The target is a NifU family protein from an Anaerolineae bacterium: MNDQTTPIPDLTVEQLVDLISHQIEVSHGGWVEFVEYDGKTLQVRLQGACVGCPMSQYTLAMGIGQTVKQYFPELEFVQAVP

The starting binder is an antibody Fv: VH: EVQLQESGAELVRPGTSVKMSCKAAGYDFKFFPMGWVKQRPGHGLEWIGDIIPRYDVTNYNEKFKGKATLTADTSSSTAYMQLSSLTSEDSALYYCARGAGLFPGIFAYWGQGTLVTVSA VL: DIVMTQSPASLSASVGETVTITCRASENIDTMLTWYQQKQGKSPQLLVYNAKNLAEGVPSRFSGSGSGTQFSLKINSLQPEDFGSYYCQHFYGGRLTFGTGTKLEIK

Co-folded model of the target and the binder:
Amino acid sequence: MNDQTTPIPDLTVEQLVDLISHQIEVSHGGWVEFVEYDGKTLQVRLQGACVGCPMSQYTLAMGIGQTVKQYFPELEFVQAVP
Amino acid sequence: EVQLQESGAELVRPGTSVKMSCKAAGYDFKFFPMGWVKQRPGHGLEWIGDIIPRYDVTNYNEKFKGKATLTADTSSSTAYMQLSSLTSEDSALYYCARGAGLFPGIFAYWGQGTLVTVSA
Amino acid sequence: DIVMTQSPASLSASVGETVTITCRASENIDTMLTWYQQKQGKSPQLLVYNAKNLAEGVPSRFSGSGSGTQFSLKINSLQPEDFGSYYCQHFYGGRLTFGTGTKLEIK
């Protein structure tokens, strides 16, 4: 699931997504579920108030990616899945 | 509003330990990394490490492994740093700092600093 | 390890002057560069994030620029409250590095 190279020792991408989800929940009323990370592509599922607008979902996925890349520099893509 | 209140100045002997605190208010403490930064006169700022209270996950600057121990108490919204085997090089001002929301490596909020003086 | 080198180490300038402080990263860090201001006797304060975005409440006479390995902080029309130390900072791969610092003294 999260056997990715060179992250900081004890933090996983799933845990980081959980922290990001909290920020989204308090600011927008939606949340984000971790689906999968293969070392280059992060798949997430957007829920609650985040559902229903593809452009809003796309923009949010890019913002998630920017935050995750600060911890996991090998990240290349973020995908929101149904 | 986010507030970080650090414990008071410490005058300590070489070879002992000291534990300082950073009490957080105005946000959900466990969901944000808390960083610690050392400042000696003439040496600028040095990152010591950070802790994510929700998972008790710590990341240390290699230079401070074995010197600093970071802990957190979510029930009191307080982060702690203990410095061990104190020497005169540990005399410094120590800050706690919290990252900006989705950008945890950007320190938007800082405590006032805890002055530690190590004197024989 | 990424080394963050600032220049100059110290700078004296008069009120009303425009000054530029630089920060060089030893590796390409895209725009992941933060600036802090520390006034004498005070805690550091966030000034610029992502190389060019001013933090809330920061006067428009400050501007950040750069990408890759070369970054600058410019202060137009220097004011007495601008003296102090300035630090660049990079956060990458879970590791955080401050620059060497620049002390700005007002004549």
């Amino acid at each position: 699931m999260n056997d990715q190279t060179t992250p900081i020792p004890d933090l996983t991408v799933e845990q980081l997504v959980d922290l990001i989800s909290h920020q989204i929940e308090v600011s927008h009323g939606g949340w984000v579920e971790f689906v999968e990370y293969d070392g280059k592509t992060l798949q997430v599922r957007l829920q609650g108030a985040c559902v229903g607008c593809p452009m809003s979902q796309y923009t949010l996925a890019m913002g998630i990616g920017q935050t995750v890349k600060q911890y996991f520099p090998e990240l290349e893509f973020v995908q929101a899945v149904p | 509003e986010v507030q970080l209140q650090e414990s008071g100045a410490e005058l300590v002997r070489p070879g002992t330990s000291v534990k300082m605190s950073c009490k957080a208010a105005g946000y959900d403490f466990k969901f944000f990394p808390m960083g610690w930064v050392k400042q000696r006169p003439g040496h600028g700022l040095e990152w010591i490490g950070d802790i994510i209270p929700r998972y008790d996950v710590t990341n240390y600057n290699e230079k401070f492994k074995g010197k600093a121990t970071l802990t957190a108490d979510t029930s009191s919204s307080t982060a702690y740093m203990q410095l061990s085997s104190l020497t005169s090089e540990d005399s410094a001002l120590y800050y706690c700092a919290r990252g900006a929301g989705l950008f945890p490596g950007i320190f938007a909020y800082w405590g006032q600093g805890t002055l530690v003086t190590v004197s024989a | 390890d990424i080394v963050m080198t600032q220049s100059p180490a110290s700078l004296s300038a008069s009120v009303g002057e425009t000054v530029t402080i630089t920060c060089r990263a030893s590796e390409n860090i895209d725009t992941m560069l933060t600036w802090y201001q520390q006034k004498q006797g005070k805690s550091p304060q966030l000034l610029v994030y992502n190389a060019k975005n001013l933090a809330e409440g920061v006067p428009s006479r400050f501007s950040g620029s750069g990408s890759g390995t070369q970054f600058s902080l410019k202060i137009n029309s220097l004011q007495p409250e601008d003296f102090g130390s300035y630090y660049c900072q990079h956060f990458y791969g879970g590791r955080l590095t401050f620059g060497t610092g620049t002390k700005l003294e007002i004549k």

The site is largely helical. One stretch of the target presents Asp18, Leu19, His22 and Gln23 to the VH loops, while another presents Gln70 and Tyr71 to CDR-H3 and CDR-L3. Binder residues are marked VH or VL, and numbering runs sequentially along each chain. All structures and binding outcomes here are computed predictions, not measurements. Each variant is built on and compared with the reference, the best design so far.

Problem: What does VH Pro104Ala + VL Arg95Thr do to the starting design?

Solution: The modelled interaction gets weaker. In CDR-H3, VH Pro104 rests against target Tyr71, whereas alanine only grazes target Gln70. Lost packing may contribute, but so may the VL substitution, although neither residue there holds a steady target contact.

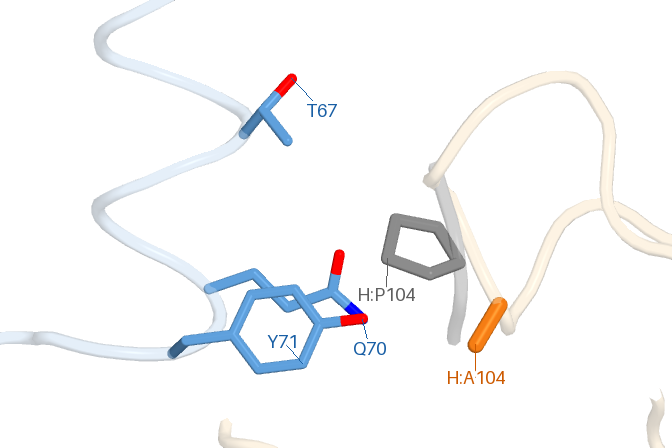
VH Pro104Ala near target Thr67, Gln70 and Tyr71, with the old side chain gray, the new one orange and target residues blue. The close-ups each come from a single predicted structure, whose polar contacts are dashed; some don't hold up in repeat predictions, and the text doesn't count them.

Problem: How does VH Phe31Gly + VH Pro104Glu fare?

Solution: The modelled interaction is far weaker, and the binder cannot be placed reliably. Glycine removes a CDR-H1 ring that lies against target Leu19 and His22, and glutamate puts a charge where proline meets target Tyr71. Either could be costly.

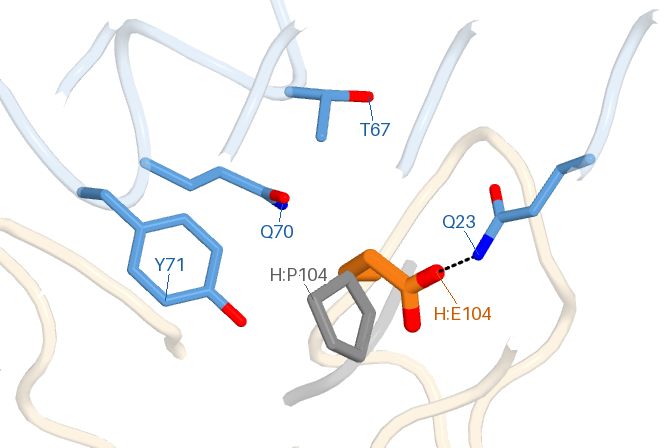
VH Pro104Glu with target Gln23, Thr67, Gln70 and Tyr71.

Problem: What about VH Leu102Phe + VH Pro104Phe?

Solution: The modelled interaction gets stronger, and this variant becomes the reference. VH Phe102 keeps leucine's contacts with target Ile20 and Gln23, adds Ile24 and Gly63, and gains a backbone hydrogen bond to Thr67. VH Phe104 reaches target Leu16, Leu19 and Thr67 as well as Tyr71. Together, the rings probably fill a hydrophobic surface between the helices.

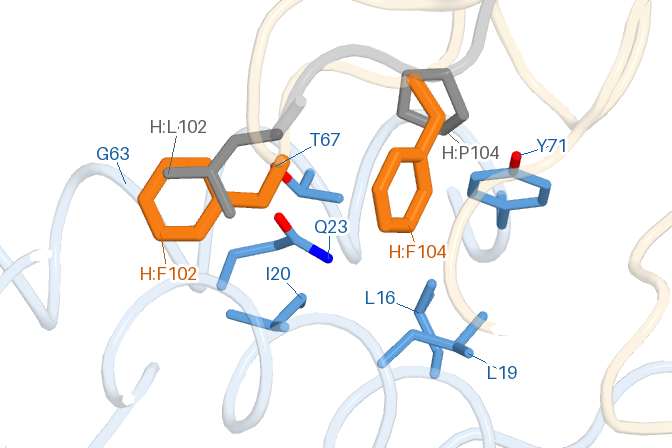
VH Leu102Phe + VH Pro104Phe among target Leu16, Leu19, Ile20, Thr67 and Tyr71.

Problem: What follows from VH Phe31Asp + VH Gly101Ser?

Solution: Predicted binding is about the same, so the reference stays. VH Asp31 gives up target Leu19 but makes a backbone hydrogen bond to Gln23, which VH Ser101, like glycine, only brushes. The salt bridge from VH Arg54 to target Asp18 also goes, perhaps offset by new contacts.

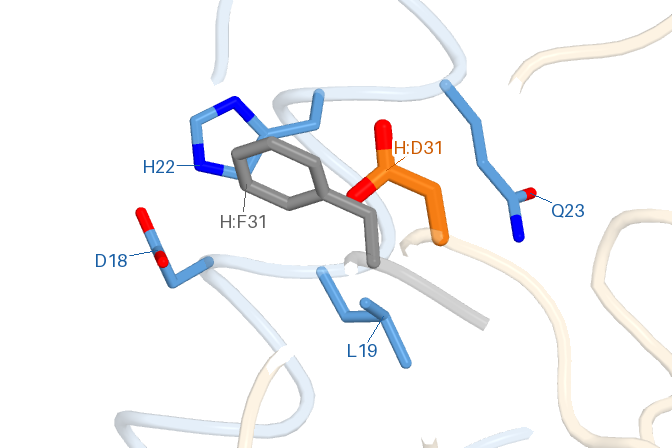
VH Phe31Asp beside target Asp18, Leu19, His22 and Gln23.

Problem: What happens with VH Phe31Tyr + VH Phe32Tyr?

Solution: This pair strengthens the modelled interaction and is carried forward. The CDR-H1 rings keep their contacts with target Leu19, His22 and Gln23, while VH Gly101 and VH Gly105 gain backbone hydrogen bonds to target Gln23 and Gln70, respectively. The added hydroxyls have no evident target partner, so the benefit may be indirect.

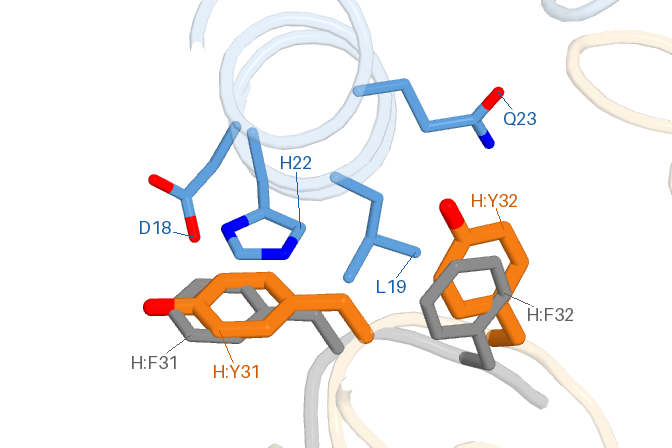
VH Phe31Tyr + VH Phe32Tyr with target Leu19, His22 and Gln23.

Problem: What does VL Arg95Asn do on its own?

Solution: The modelled interaction gets much weaker. Arginine has no lasting target contact, and asparagine only skims target Thr6. Elsewhere, VL Phe91 loses target Tyr71 and VH Gly105 loses its bond to target Gln70, suggesting that the arginine helps position the binding loops.

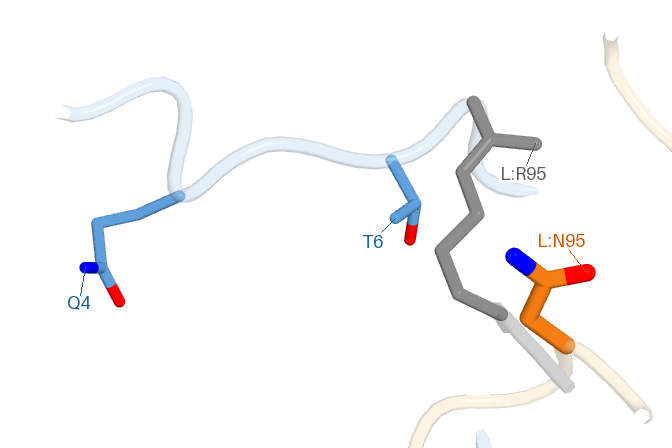
VL Arg95Asn near target Gln4 and Thr6.

Problem: How does VH Gly105Ser + VL Asn50Arg compare?

Solution: The modelled interaction holds roughly level, and neither substitution is kept. Serine loses glycine's backbone bond to target Gln70, while VH Tyr32 gains a hydrogen bond to target Gln23. In CDR-L2, arginine bonds to target Gln66 just as asparagine does.

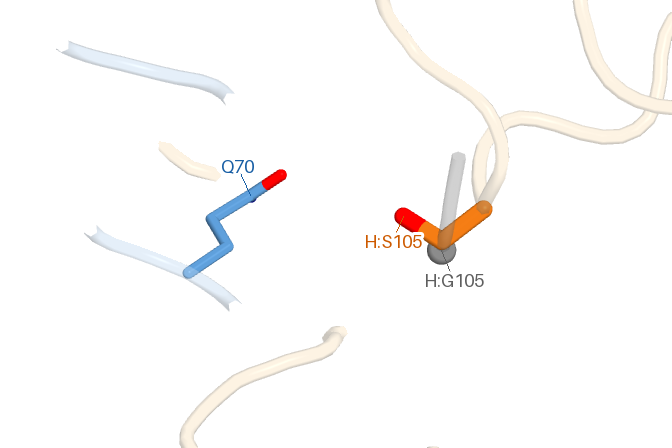
VH Gly105Ser beside target Gln70.

Problem: What is the effect of VH Pro33Gly + VH Phe104Pro?

Solution: They weaken the modelled interaction. VH Pro104 retains target Tyr71 but loses Leu16, Leu19, Thr67 and the backbone bond to Gln70, plausibly because it lacks both reach and a backbone NH. VH Gly33 may also loosen CDR-H1.

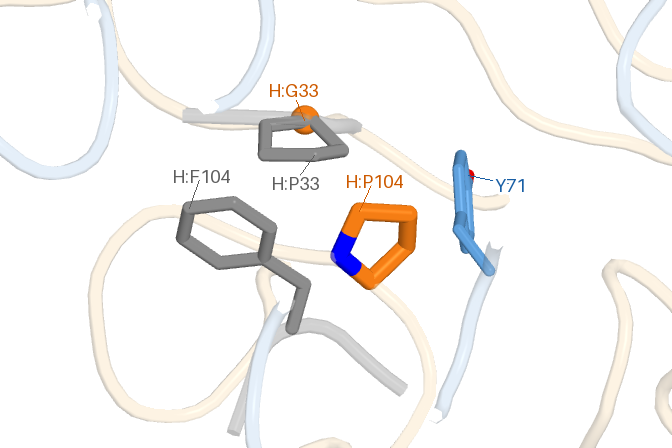
VH Pro33Gly + VH Phe104Pro near target Tyr71, with the old binder laid onto the new pose.

Problem: Where does VH Tyr31Asp + VL Gly93Asn lead?

Solution: Predicted strength hardly changes, and the reference stands. In CDR-L3, VL Asn93 preserves the backbone bond to target Gln70 and adds packing against Pro7 and Pro73. VH Asp31 again trades target Leu19 for a backbone bond to Gln23, and the salt bridge to target Asp18 again disappears.

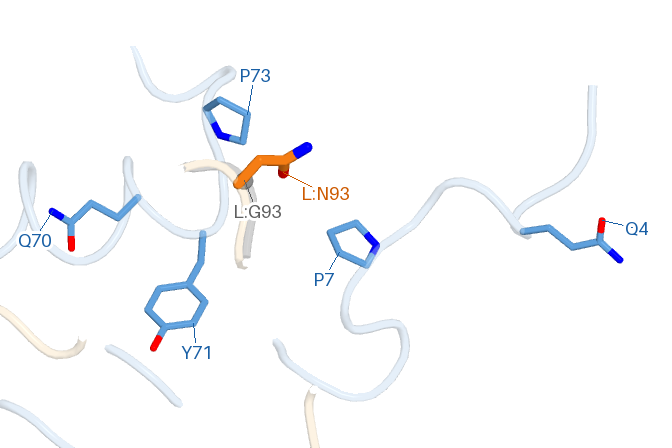
VL Gly93Asn among target Pro7, Gln70, Tyr71 and Pro73.

Problem: What about VH Tyr31Asn + VH Phe104Tyr?

Solution: The modelled interaction comes out weaker. VH Tyr104 gains a hydrogen bond to target Gln23 but loses Leu16 and the backbone bond to Gln70. Its hydroxyl may suit this greasy spot poorly, although VH Asn31 also gives up target Leu19, so the cause is not isolated.

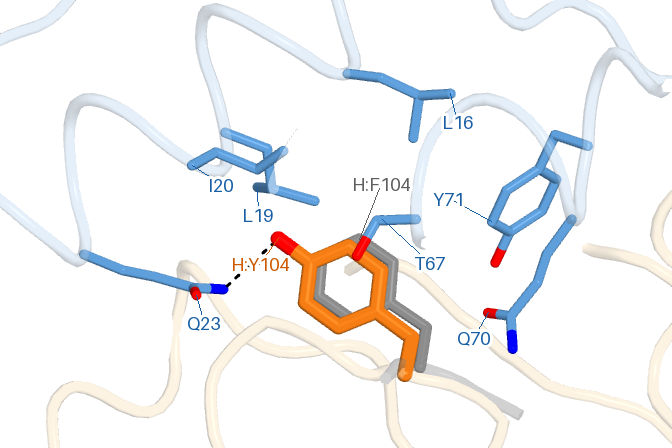
VH Phe104Tyr among target Leu16, Leu19, Gln23, Thr67 and Tyr71.

Problem: How does VH Phe102Pro + VL Met32Leu fare?

Solution: The result is a weaker modelled interaction. VH Pro102 keeps the backbone bond to target Thr67 but sheds all the ring's packing, including Ile20, Ile24 and Leu60. That seems a likelier cause than VL Leu32 in CDR-L1, which merely grazes target Gln70.

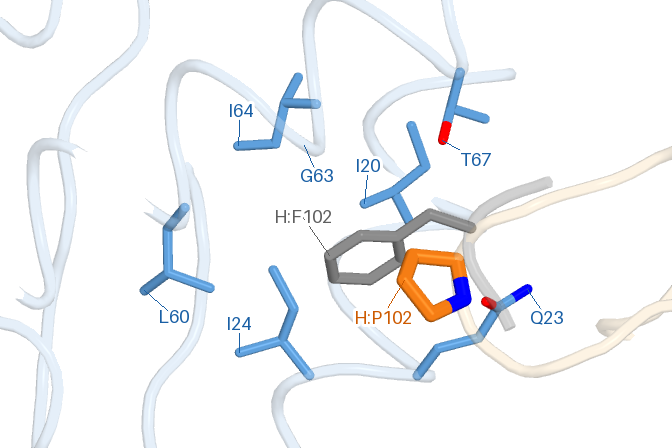
VH Phe102Pro with target Ile20, Ile24, Leu60, Gly63 and Thr67.

Problem: What does VH Gly101Phe do?

Solution: The modelled interaction is essentially unchanged, so glycine stays. The new ring leans on target Gln23 in place of a backbone bond, while VH Phe102 loses its own contact there. The extra bulk appears simply to redistribute contacts.

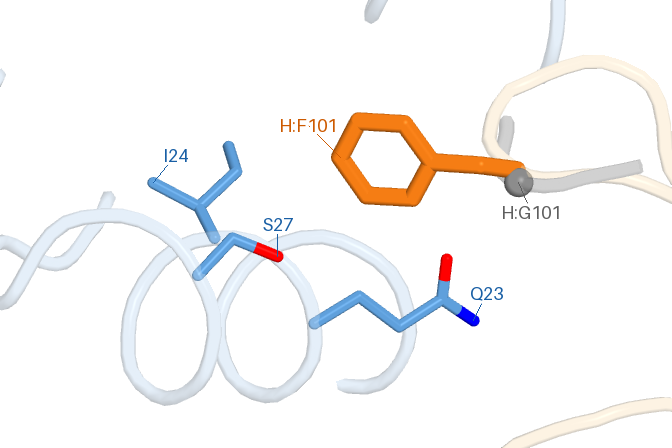
VH Gly101Phe near target Gln23, Ile24 and Ser27.

Problem: What happens with VH Ile106Val?

Solution: The modelled interaction grows stronger, making this the new reference. Isoleucine scarcely reaches target Gln70, and valine has no steady target contact. Yet that glutamine gains a backbone bond from VH Phe102 and packing from VL Met32, so the smaller side chain may let CDR-H3 settle better.

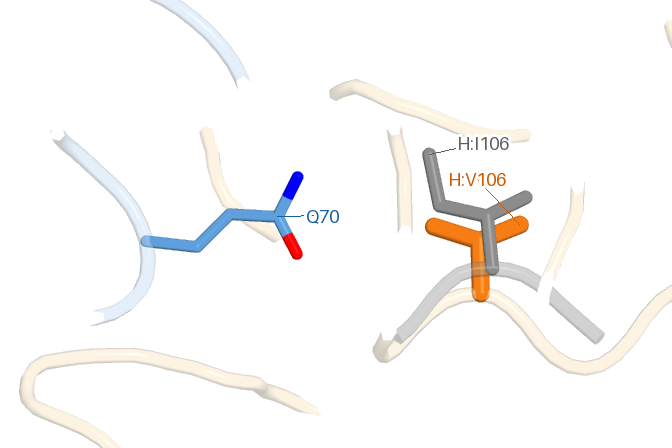
VH Ile106Val near target Gln70.

Problem: How does VH Arg54Ser + VH Gly105His compare?

Solution: The modelled interaction weakens. In CDR-H2, short, neutral serine cannot replace arginine's salt bridge to target Asp18. Histidine touches target Tyr71 but loses the backbone bond to Gln70, and VH Asp28 lets go of target His22. These losses may add up.

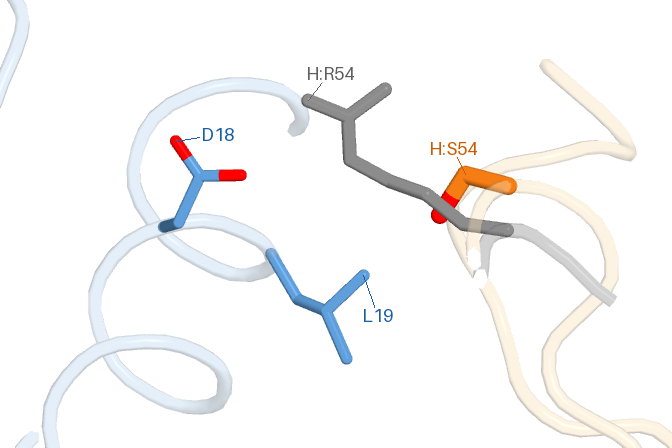
VH Arg54Ser beside target Asp18 and Leu19.

Problem: What follows from VH Gly105Glu + VL Phe91Leu?

Solution: The modelled interaction is far weaker. Glutamate exchanges the backbone bond to target Gln70 for a hydrogen bond to Tyr71, while leucine loses phenylalanine's packing on that tyrosine. VH Phe102 and VH Phe104 also lose their bonds to target Gln70, suggesting a wider disturbance of this patch.

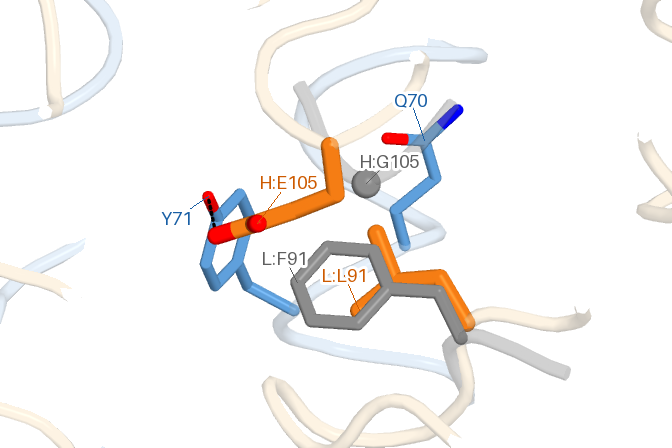
VH Gly105Glu + VL Phe91Leu with target Gln70 and Tyr71.

Problem: What does VH Tyr31Thr do alone?

Solution: Modelled strength stays about level, and tyrosine is retained. Threonine keeps target His22, loses Leu19 and adds a backbone bond to Gln23. An aromatic ring therefore seems optional here.

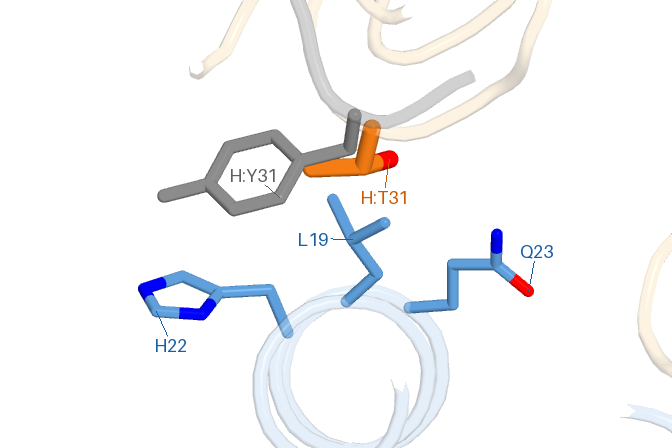
VH Tyr31Thr beside target Leu19, His22 and Gln23.

Problem: What is the effect of VH Tyr32Asn + VH Gly105Leu?

Solution: The modelled interaction changes little, leaving the reference in place. Asparagine replaces packing on target Gln23 with a hydrogen bond. Leucine keeps the backbone bond to target Gln70 and contacts Tyr71 as VL Phe91 loses it. The exchanges may cancel.

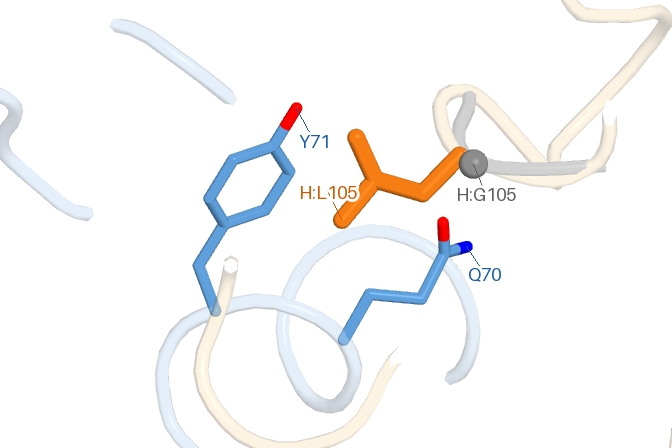
VH Gly105Leu with target Gln70 and Tyr71.

The best design carries VH Phe31Tyr + Phe32Tyr + Leu102Phe + Pro104Phe + Ile106Val, with VL unchanged, and its modelled interaction is far stronger than the starting design's: VH: EVQLQESGAELVRPGTSVKMSCKAAGYDFKYYPMGWVKQRPGHGLEWIGDIIPRYDVTNYNEKFKGKATLTADTSSSTAYMQLSSLTSEDSALYYCARGAGFFFGVFAYWGQGTLVTVSA VL: DIVMTQSPASLSASVGETVTITCRASENIDTMLTWYQQKQGKSPQLLVYNAKNLAEGVPSRFSGSGSGTQFSLKINSLQPEDFGSYYCQHFYGGRLTFGTGTKLEIK

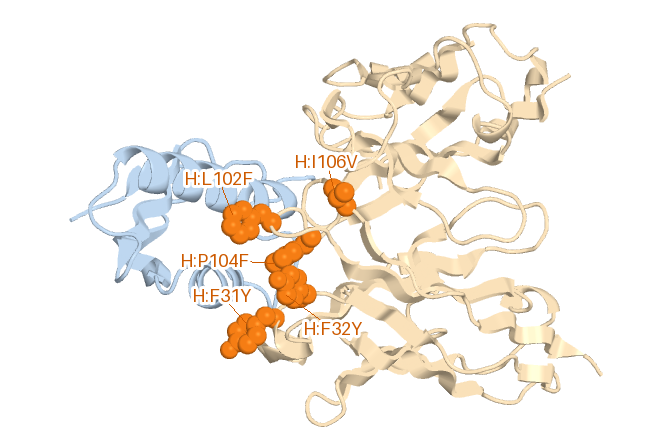
The final complex, with the target pale blue, the binder pale orange and side chains that differ from the start as orange spheres.

The predictions favor phenylalanines at VH 102 and VH 104, covering the target's hydrophobic surface around Leu16, Leu19, Ile20, Ile24 and Tyr71. They also favor backbone hydrogen bonds from CDR-H3 and CDR-L3 to target Gln70, apparently helped indirectly by valine at VH 106 and arginine at VL 95. Around this core, the best design keeps VL Phe91 against target Tyr71 and VH Arg54 paired with target Asp18. Tyrosines at VH 31 and VH 32 help as a pair, though smaller polar residues can serve.

The predictions argue against VL Arg95Asn and, with less certainty because the substitutions come in pairs, against proline at VH 102 and small, charged or hydroxyl-bearing residues at VH 104. The same caution applies to shrinking VH Arg54 or VL Phe91, and to histidine or glutamate at VH 105, where glycine is sufficient.